# Fitting a nanobody to a helix of small side chains

Alanine and glycine offer a binder little to grip: they have no charge to pair with and no side chain that can form a hydrogen bond. That is the problem at this site on a bacterial DUF5615 domain-containing protein, where a helix rich in small residues lies beside a loop and a strand.

Target sequence: MRVLLDECVPWPMHKLLAGHDCTSTQWRGWKGIKNGDLIRLAEQEFDLFITSDQNLRYQQNLAGRRLAILELSTTDLRRILTASGDIVAAVATIGSGDFRHLEIP

Starting nanobody (VHH): QVQLVESGGGVVQPGRSLRLSCAASGFTSTNYIDGWYRQAPGKQRELVAYIYVPGGYIRYADSVKGRFTISRDNSKNTMYLQMNSLKPEDTAVYYCARAVIDDTIKTYWGQGTQVTVSS

Predicted complex (target, then binder):
């Protein structure tokens, strides 16, 4: 899949996403874009958006979109890496247009 | 009740091969991902390879692609990792894991098996 990491998601996490094409909103120059516009831009080029913005699902109409969204409960790299198995499984099984919240302890 | 048991680790010279096994027992789910992870001293745990059981989809880390092969024997509920052309940088504790997928995701881990590649 083509995967977009939100700027608050730590980049080293991409090492858990072997076999996927990863980039970040920062590297695309999409800093400061409103969430609605960001989702529309991302849907054109990406299959999965990974974010920690827990307001996104309440602010945006996600129904009927192709873009899958994985919401992480934290941006702490150590906690993310400890949950590596859950993250790998979430990414491997998320389908087109899915929204999935992953609670990382 | 559920259990994952790794075997097959050891000390080998660079360029040699090892085959790791992971026997699973006590699981009832048919929707899961079996995977191999590794952790070298002072490094973060990293994915090596996985297989998603429905459909049999396989992925490898770039660092092992072409050298390692993941496979399963469904009749024995056992997963394998064939590791060819081993390098010193493959030295790590290797863990098998099963991520069971239902309403949530829960990952179960084996205890790990040491692989040491050194001359």
């Amino acid at each position: 899949m083509r995967v977009l990491l939100d700027e608050c998601v730590p980049w080293p996490m991409h090492k858990l996403l072997a076999g996927h094409d990863c980039t970040s909103t920062q590297w695309r120059g999409w800093k400061g874009i409103k969430n609605g516009d960001l989702i529309r831009l991302a849907e054109q080029e990406f299959d999965l958006f990974i974010t920690s913005d827990q307001n996104l699902r309440y602010q945006q109409n996600l129904a009927g979109r192709r873009l899958a969204i994985l919401e992480l409960s934290t941006t702490d790299l150590r906690r993310i890496l400890t949950a590596s198995g859950d993250i790998v499984a979430a990414v491997a099984t998320i389908g087109s247009g899915d929204f999935r919240h992953l609670e990382i302890p | 009740q559920v259990q994952l048991v790794e075997s097959g680790g050891g000390v080998v010279q660079p360029g040699r091969s090892l085959r790791l096994s992971c026997a699973a027992s006590g699981f009832t789910s048919t929707n899961y991902i079996d995977g191999w992870y590794r952790q070298a001293p002072g490094k973060q745990r990293e994915l090596v390879a996985y297989i998603y059981v429905p459909g049999g989809y396989i992925r490898y880390a770039d660092s092992v692609k072409g050298r390692f092969t993941i496979s399963r024997d469904n009749s024995k509920n056992t997963m394998y990792l064939q590791m060819n052309s081993l390098k010193p940088e493959d030295t790590a504790v290797y863990y098998c894991a099963r991520a069971v997928i239902d309403d949530t995701i829960k990952t179960y881990w084996g205890q790990g098996t040491q692989v040491t590649v050194s001359s």

All structures and outcomes here come from computation, with nothing measured in the laboratory. Numbering runs sequentially along each chain rather than following an antibody scheme.

At the start, the nanobody meets the target helix through its framework (Y37, Q44, L47) and its three variable loops: CDR1 (I33), CDR2 (Y50, Y52) and CDR3 (I105, T107). Its R59 reaches the neighbouring target loop. Every substitution is in the nanobody, and each design is built from and compared with the best so far, called the working design.

## The target loop and the alanine-rich helix

What does R59→S do in CDR2? The design ranks lower. Arginine hydrogen-bonds to the backbone of target G19 and rests against target H20. Serine is probably too short to do either, although the variant cannot be placed reliably on the target.

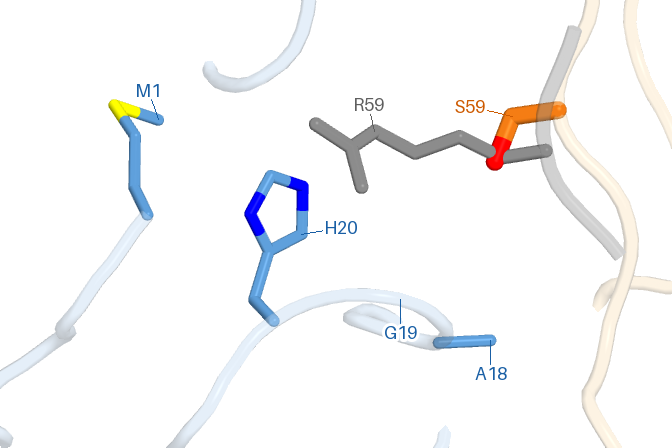
R59→S is shown beside target M1, A18, G19 and H20, with the old side chain gray, the new one orange and target residues blue. Here and below, any dashes link polar atoms that lie close in one sampled model; the text goes by what most predictions agree on, which may be fewer bonds.

How does I33→M + I101→H, in CDR1 and CDR3, fare? It brings a predicted loss. I33 sits against target A89, while I101 only grazes target T93. A longer chain or a polar ring may fit this stretch poorly, but the new arrangement is uncertain and neither substitution is tested alone.

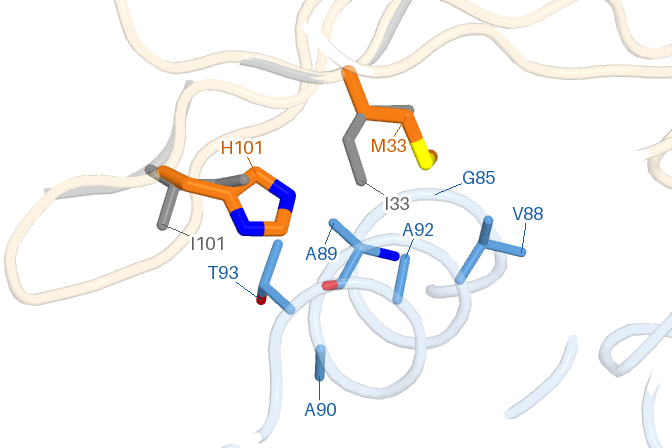
I33→M + I101→H is overlaid on the earlier pose, near target V88, A89, A92 and T93.

What follows from R59→N + A99→K, in CDR2 and CDR3? The pair ranks lower. Asparagine has less reach toward target G19 and H20 than arginine, and lysine adds bulk and charge where A99 skims target G85 and A89. Either could matter, and no dependable complex emerges to distinguish them.

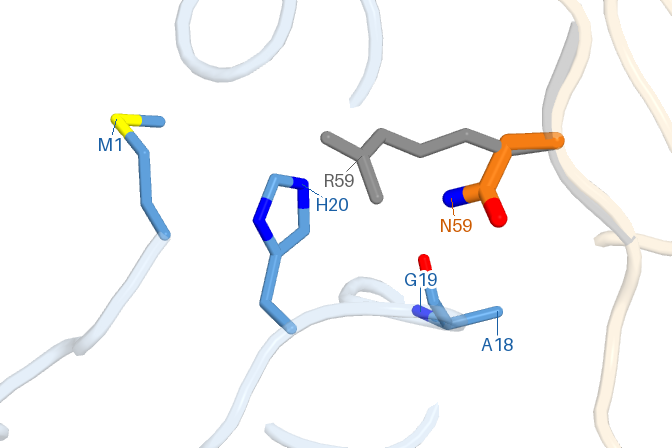
R59→N is superimposed on the earlier pose beside target M1, A18, G19 and H20.

Where does Y52→H + I105→W, in CDR2 and CDR3, rank? Lower than the working design. Y52 leans on target T93, and I105 lies across target D86, A89 and A90. Histidine may cover less surface, or tryptophan may crowd the helix, but the variant's contacts remain unresolved.

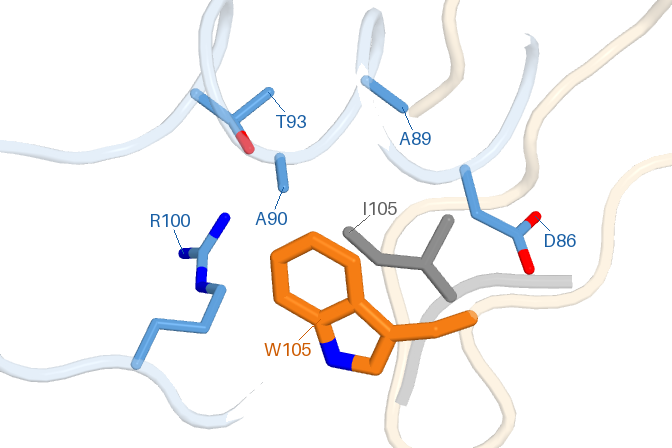
I105→W is laid onto the earlier pose among target D86, A89, A90, T93 and R100.

What about R59→K + A99→K? The result is a predicted loss, with no clear binding geometry. Lysine keeps the charge at 59 but lacks arginine's flat, hydrogen-bonding end group. Both designs containing K99 rank lower, which casts suspicion on it, though both also give up R59.

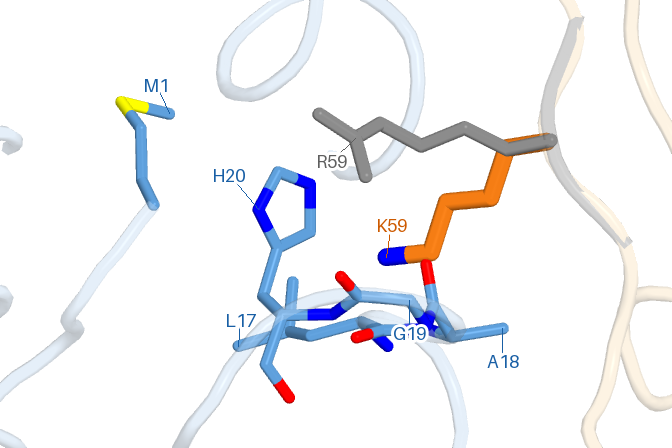
R59→K appears on the earlier pose near target L17, A18, G19 and H20.

What happens with I33→V alone? The design ranks higher, and V33 enters the working design. Valine is one carbon smaller, still branched and nonpolar, and keeps the contact with target A89. It may let the surrounding residues settle more comfortably, but the contacts themselves do not explain the gain.

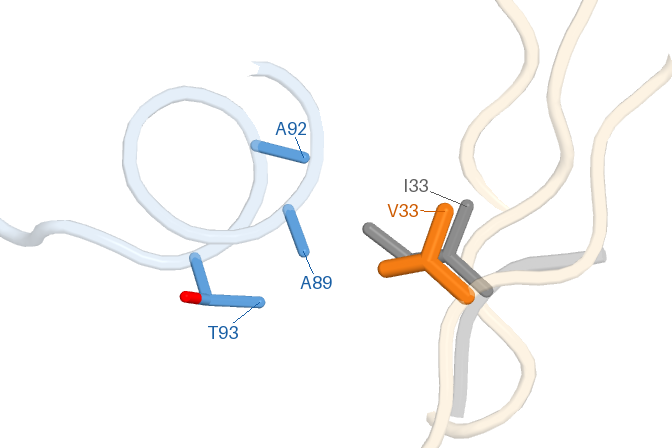
I33→V is shown with target A89, A92 and T93.

How does R59→F + I101→V compare? It gives a predicted gain, and both substitutions are carried forward. In the V33 design, R59 only brushes the target loop, whereas F59 lies against target A18 and G19. A flat ring plausibly suits such small residues and their exposed backbone. V101 retains isoleucine's contact with target T93.

Elsewhere, nanobody D102 gains a backbone hydrogen bond to target R100 and I105 reaches target L102, while Q44 loses its contact with target L81. The credit cannot be divided between the two substitutions.

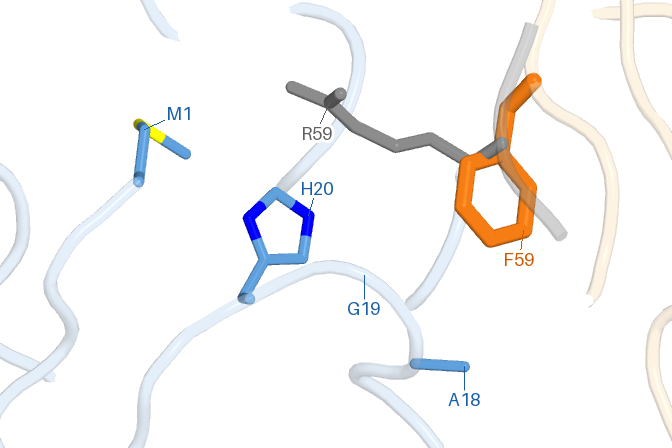
R59→F is drawn beside target M1, A18, G19 and H20.

What comes of F59→L + A99→V? A large predicted loss. Leucine removes the ring that covers target A18 and G19, and valine adds bulk close to target G85 and A89. Poorer coverage and crowding are both possible causes, but the modelled complex is too uncertain to show either.

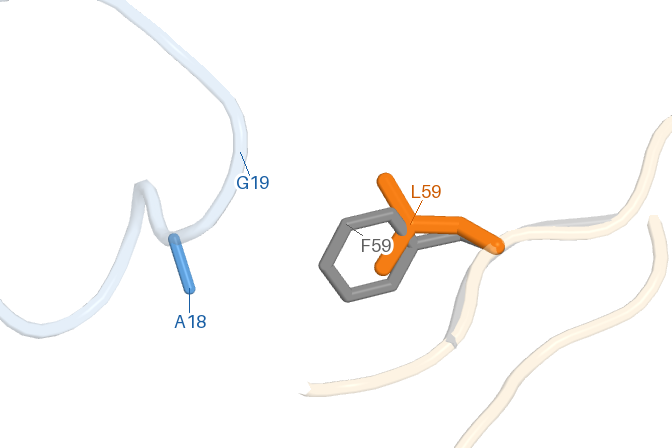
F59→L is overlaid on the earlier pose next to target A18 and G19.

## CDR3 and the edge of the target strand

What is the effect of V101→T? The design ranks far lower. V101 nestles against target T93, and threonine has nearly the same shape, with a hydroxyl replacing one methyl group. Its placement is unclear, but so close a comparison suggests that nonpolar character matters here.

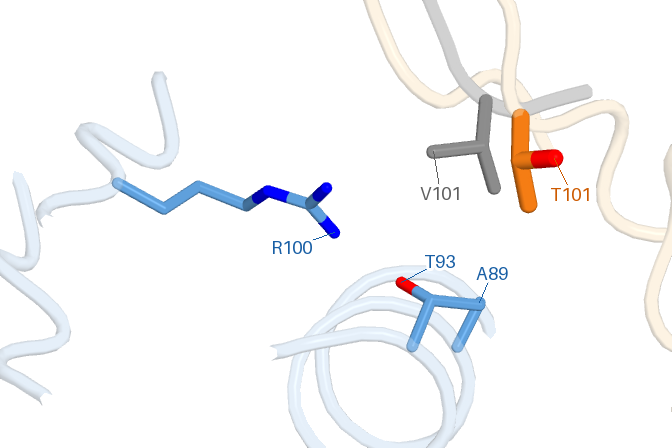
V101→T is shown near target A89, T93 and R100.

How does T104→D turn out? It produces a large predicted loss. T104 lightly touches target R100, so a negative charge might seem a natural partner, yet D104 makes no consistent target contact. That small difference hardly explains the outcome. Repulsion from the nanobody's own D102 and D103 could be disturbing CDR3.

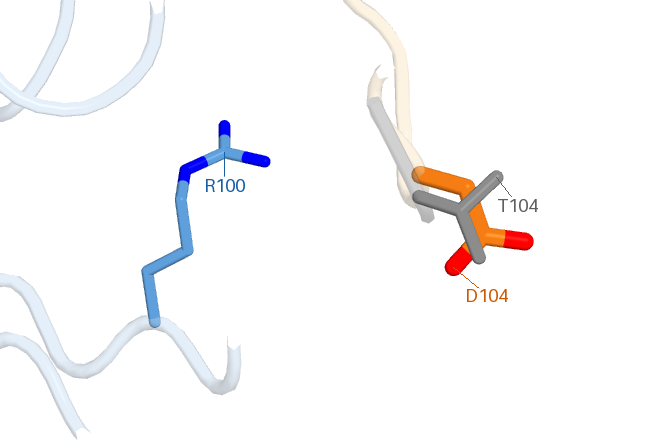
T104→D is drawn with target R100.

Where does F59→I + D103→Y land? It ranks lower. I59 still meets target A18 and G19, and Y103 grazes target R100 much as aspartate does. However, the D102 backbone bond to target R100 and the I105 contact with target L102 disappear, while Q44 regains target L81. The nanobody seems to shift away from the strand, through either substitution or both.

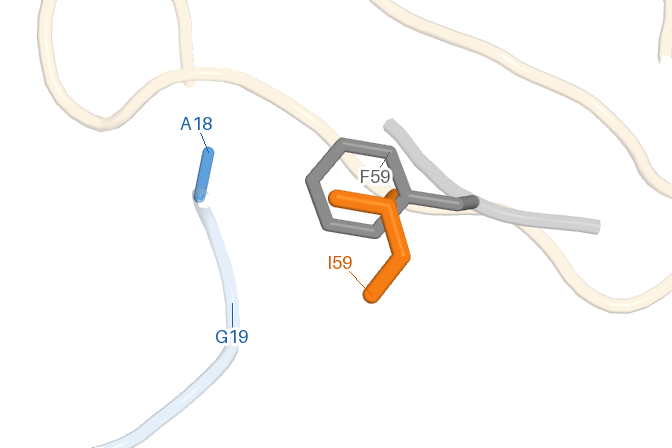
F59→I is shown against target A18 and G19.

## The helix face and its surroundings

What does Y50→V do in CDR2? The predicted loss is large, and the nanobody no longer has a well-defined position. Y50 spans target V88 and A92, one helical turn apart. Valine is hydrophobic but probably too short to bridge them as the aromatic ring does.

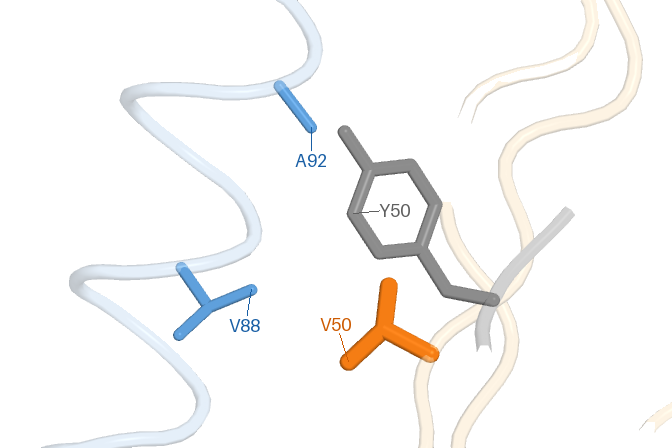
Y50→V is drawn beside target V88 and A92.

What about K106→Y in CDR3? This design ranks far lower, with its docking left uncertain. K106 makes only glancing contact with target D86, so direct packing explains little. Its positive charge may complement that aspartate or balance the acidic residues of its own loop, or tyrosine may simply fit badly.

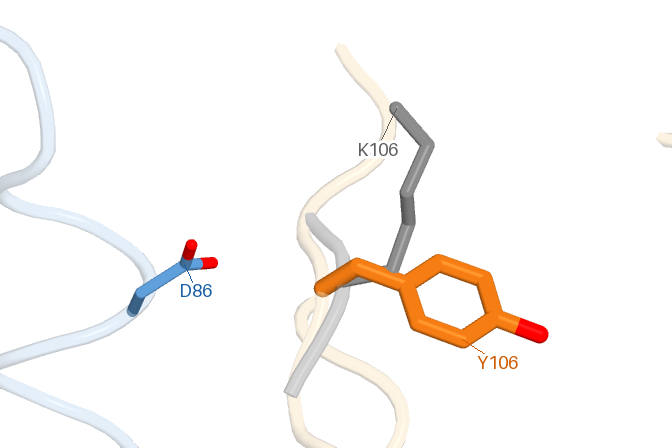
K106→Y is shown near target D86.

How does V33→I + P54→R, in CDR1 and CDR2, compare? The ranking is essentially unchanged, so the working design keeps V33 and P54. I33 touches target T93 as well as A89, while neither residue at 54 holds a target contact. Since valine ranks above isoleucine in the earlier comparison, either R54 offsets a cost or that preference depends on the surrounding sequence.

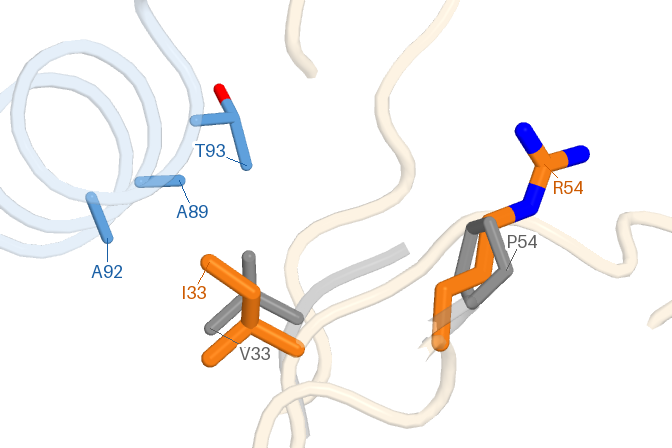
V33→I + P54→R is shown with target A89, A92 and T93.

What follows from Y52→T + A99→V? It ranks far lower and yields no trustworthy pose. Threonine removes the ring resting on target T93, and valine enlarges the side chain facing target G85 and A89. Both designs with V99 fare very poorly, consistent with tight space there, but each also removes an aromatic residue.

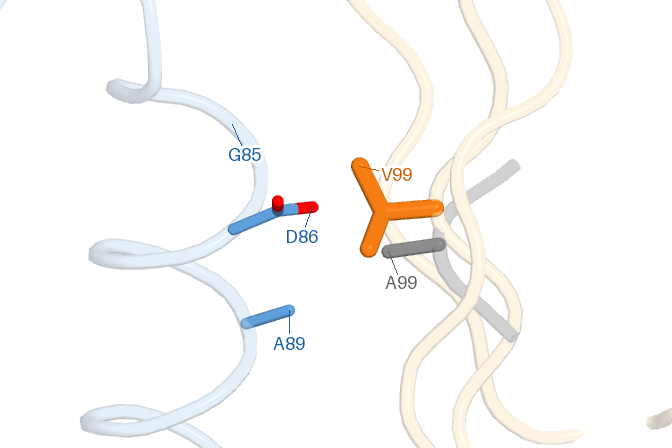
A99→V is drawn near target G85, D86 and A89.

What happens with Y52→F + D102→S? The pair brings a large predicted loss. Phenylalanine retains the ring that meets target T93 but drops the hydroxyl. D102 bonds to target R100 through its backbone, which serine could also do, so its side chain may contribute charge attraction or loop shape. With the new contacts unknown, neither substitution can be singled out.

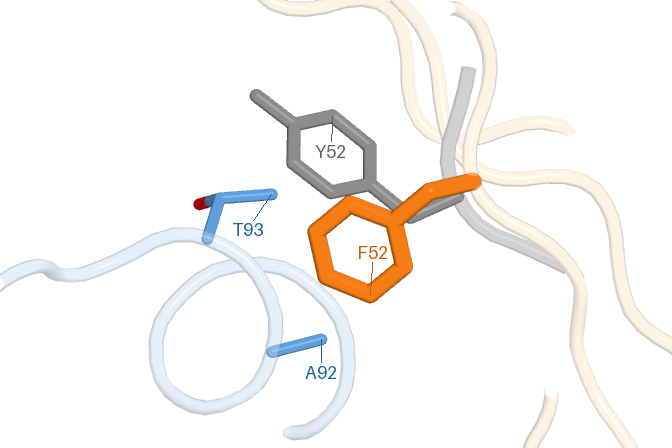
Y52→F is superimposed on the earlier pose beside target A92 and T93.

How does G55→K + Y57→T in CDR2 fare? It ranks higher and becomes the working design. Neither position makes lasting contact with the target before or after, so the contacts offer no explanation. An indirect effect on the shape of CDR2, which carries Y50, Y52 and F59, is one possibility.

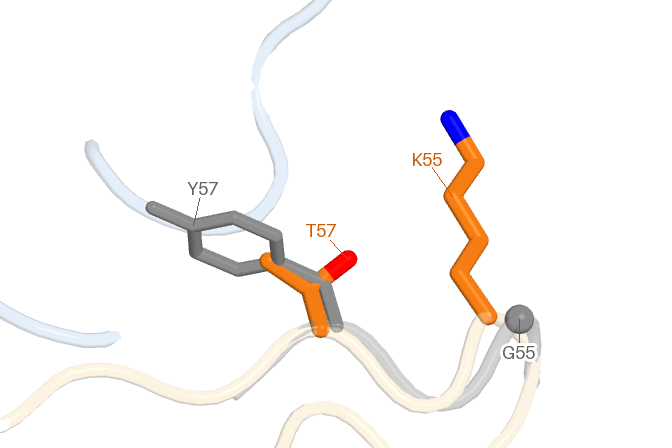
G55→K + Y57→T is shown with no target residue close enough to draw.

What is the effect of V33→H + I105→H? A large predicted loss. V33 contacts target A89, while I105 fits among target D86, A89, A90, R100 and L102. Polar rings probably suit these places less well than branched hydrocarbons, although the variant has no reliable placement and the two effects are not separated.

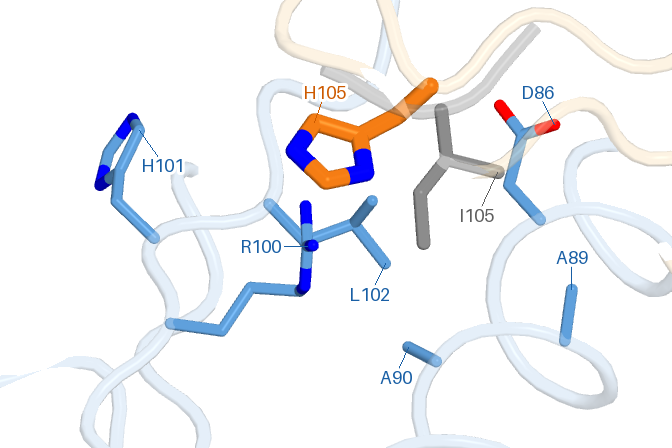
I105→H is laid onto the earlier pose among target D86, A89, A90, R100 and L102.

## The whole interface

The best design overall carries I33→V + G55→K + Y57→T + R59→F + I101→V. It ranks far higher than the start, and its interface is predicted with confidence.

Final sequence: QVQLVESGGGVVQPGRSLRLSCAASGFTSTNYVDGWYRQAPGKQRELVAYIYVPKGTIFYADSVKGRFTISRDNSKNTMYLQMNSLKPEDTAVYYCARAVVDDTIKTYWGQGTQVTVSS

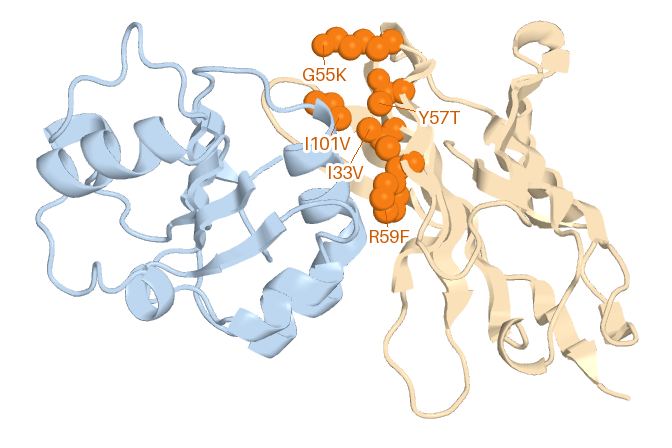
The final complex shows the target in pale blue and the nanobody in pale orange, with side chains that differ from the start as orange spheres.

The predictions favor a largely nonpolar cover for the target helix. Aromatic residues supply reach, with Y50 across target V88 and A92 and Y52 on target T93. Branched hydrocarbons supply the close fit: V33 on target A89, V101 on target T93, and I105 between helix and strand. At target A18 and G19, the best design uses the flat ring of F59, though its support comes only from paired substitutions, as does that of the noncontacting K55 and T57.

Hydrogen bonds from T107 to target D86 and from the D102 backbone to target R100 complete the interface, along with framework Y37 and L47 against target V88. Positions 37, 47 and 107 are never varied, so their preferences remain open.

The predictions argue most directly against shrinking Y50, making 101 polar, placing aspartate at 104 or serine at 59, and exchanging K106 for tyrosine. More tentatively, they favor keeping A99 small, retaining Y52 and D102, and avoiding bulky or polar rings at 33 and 105.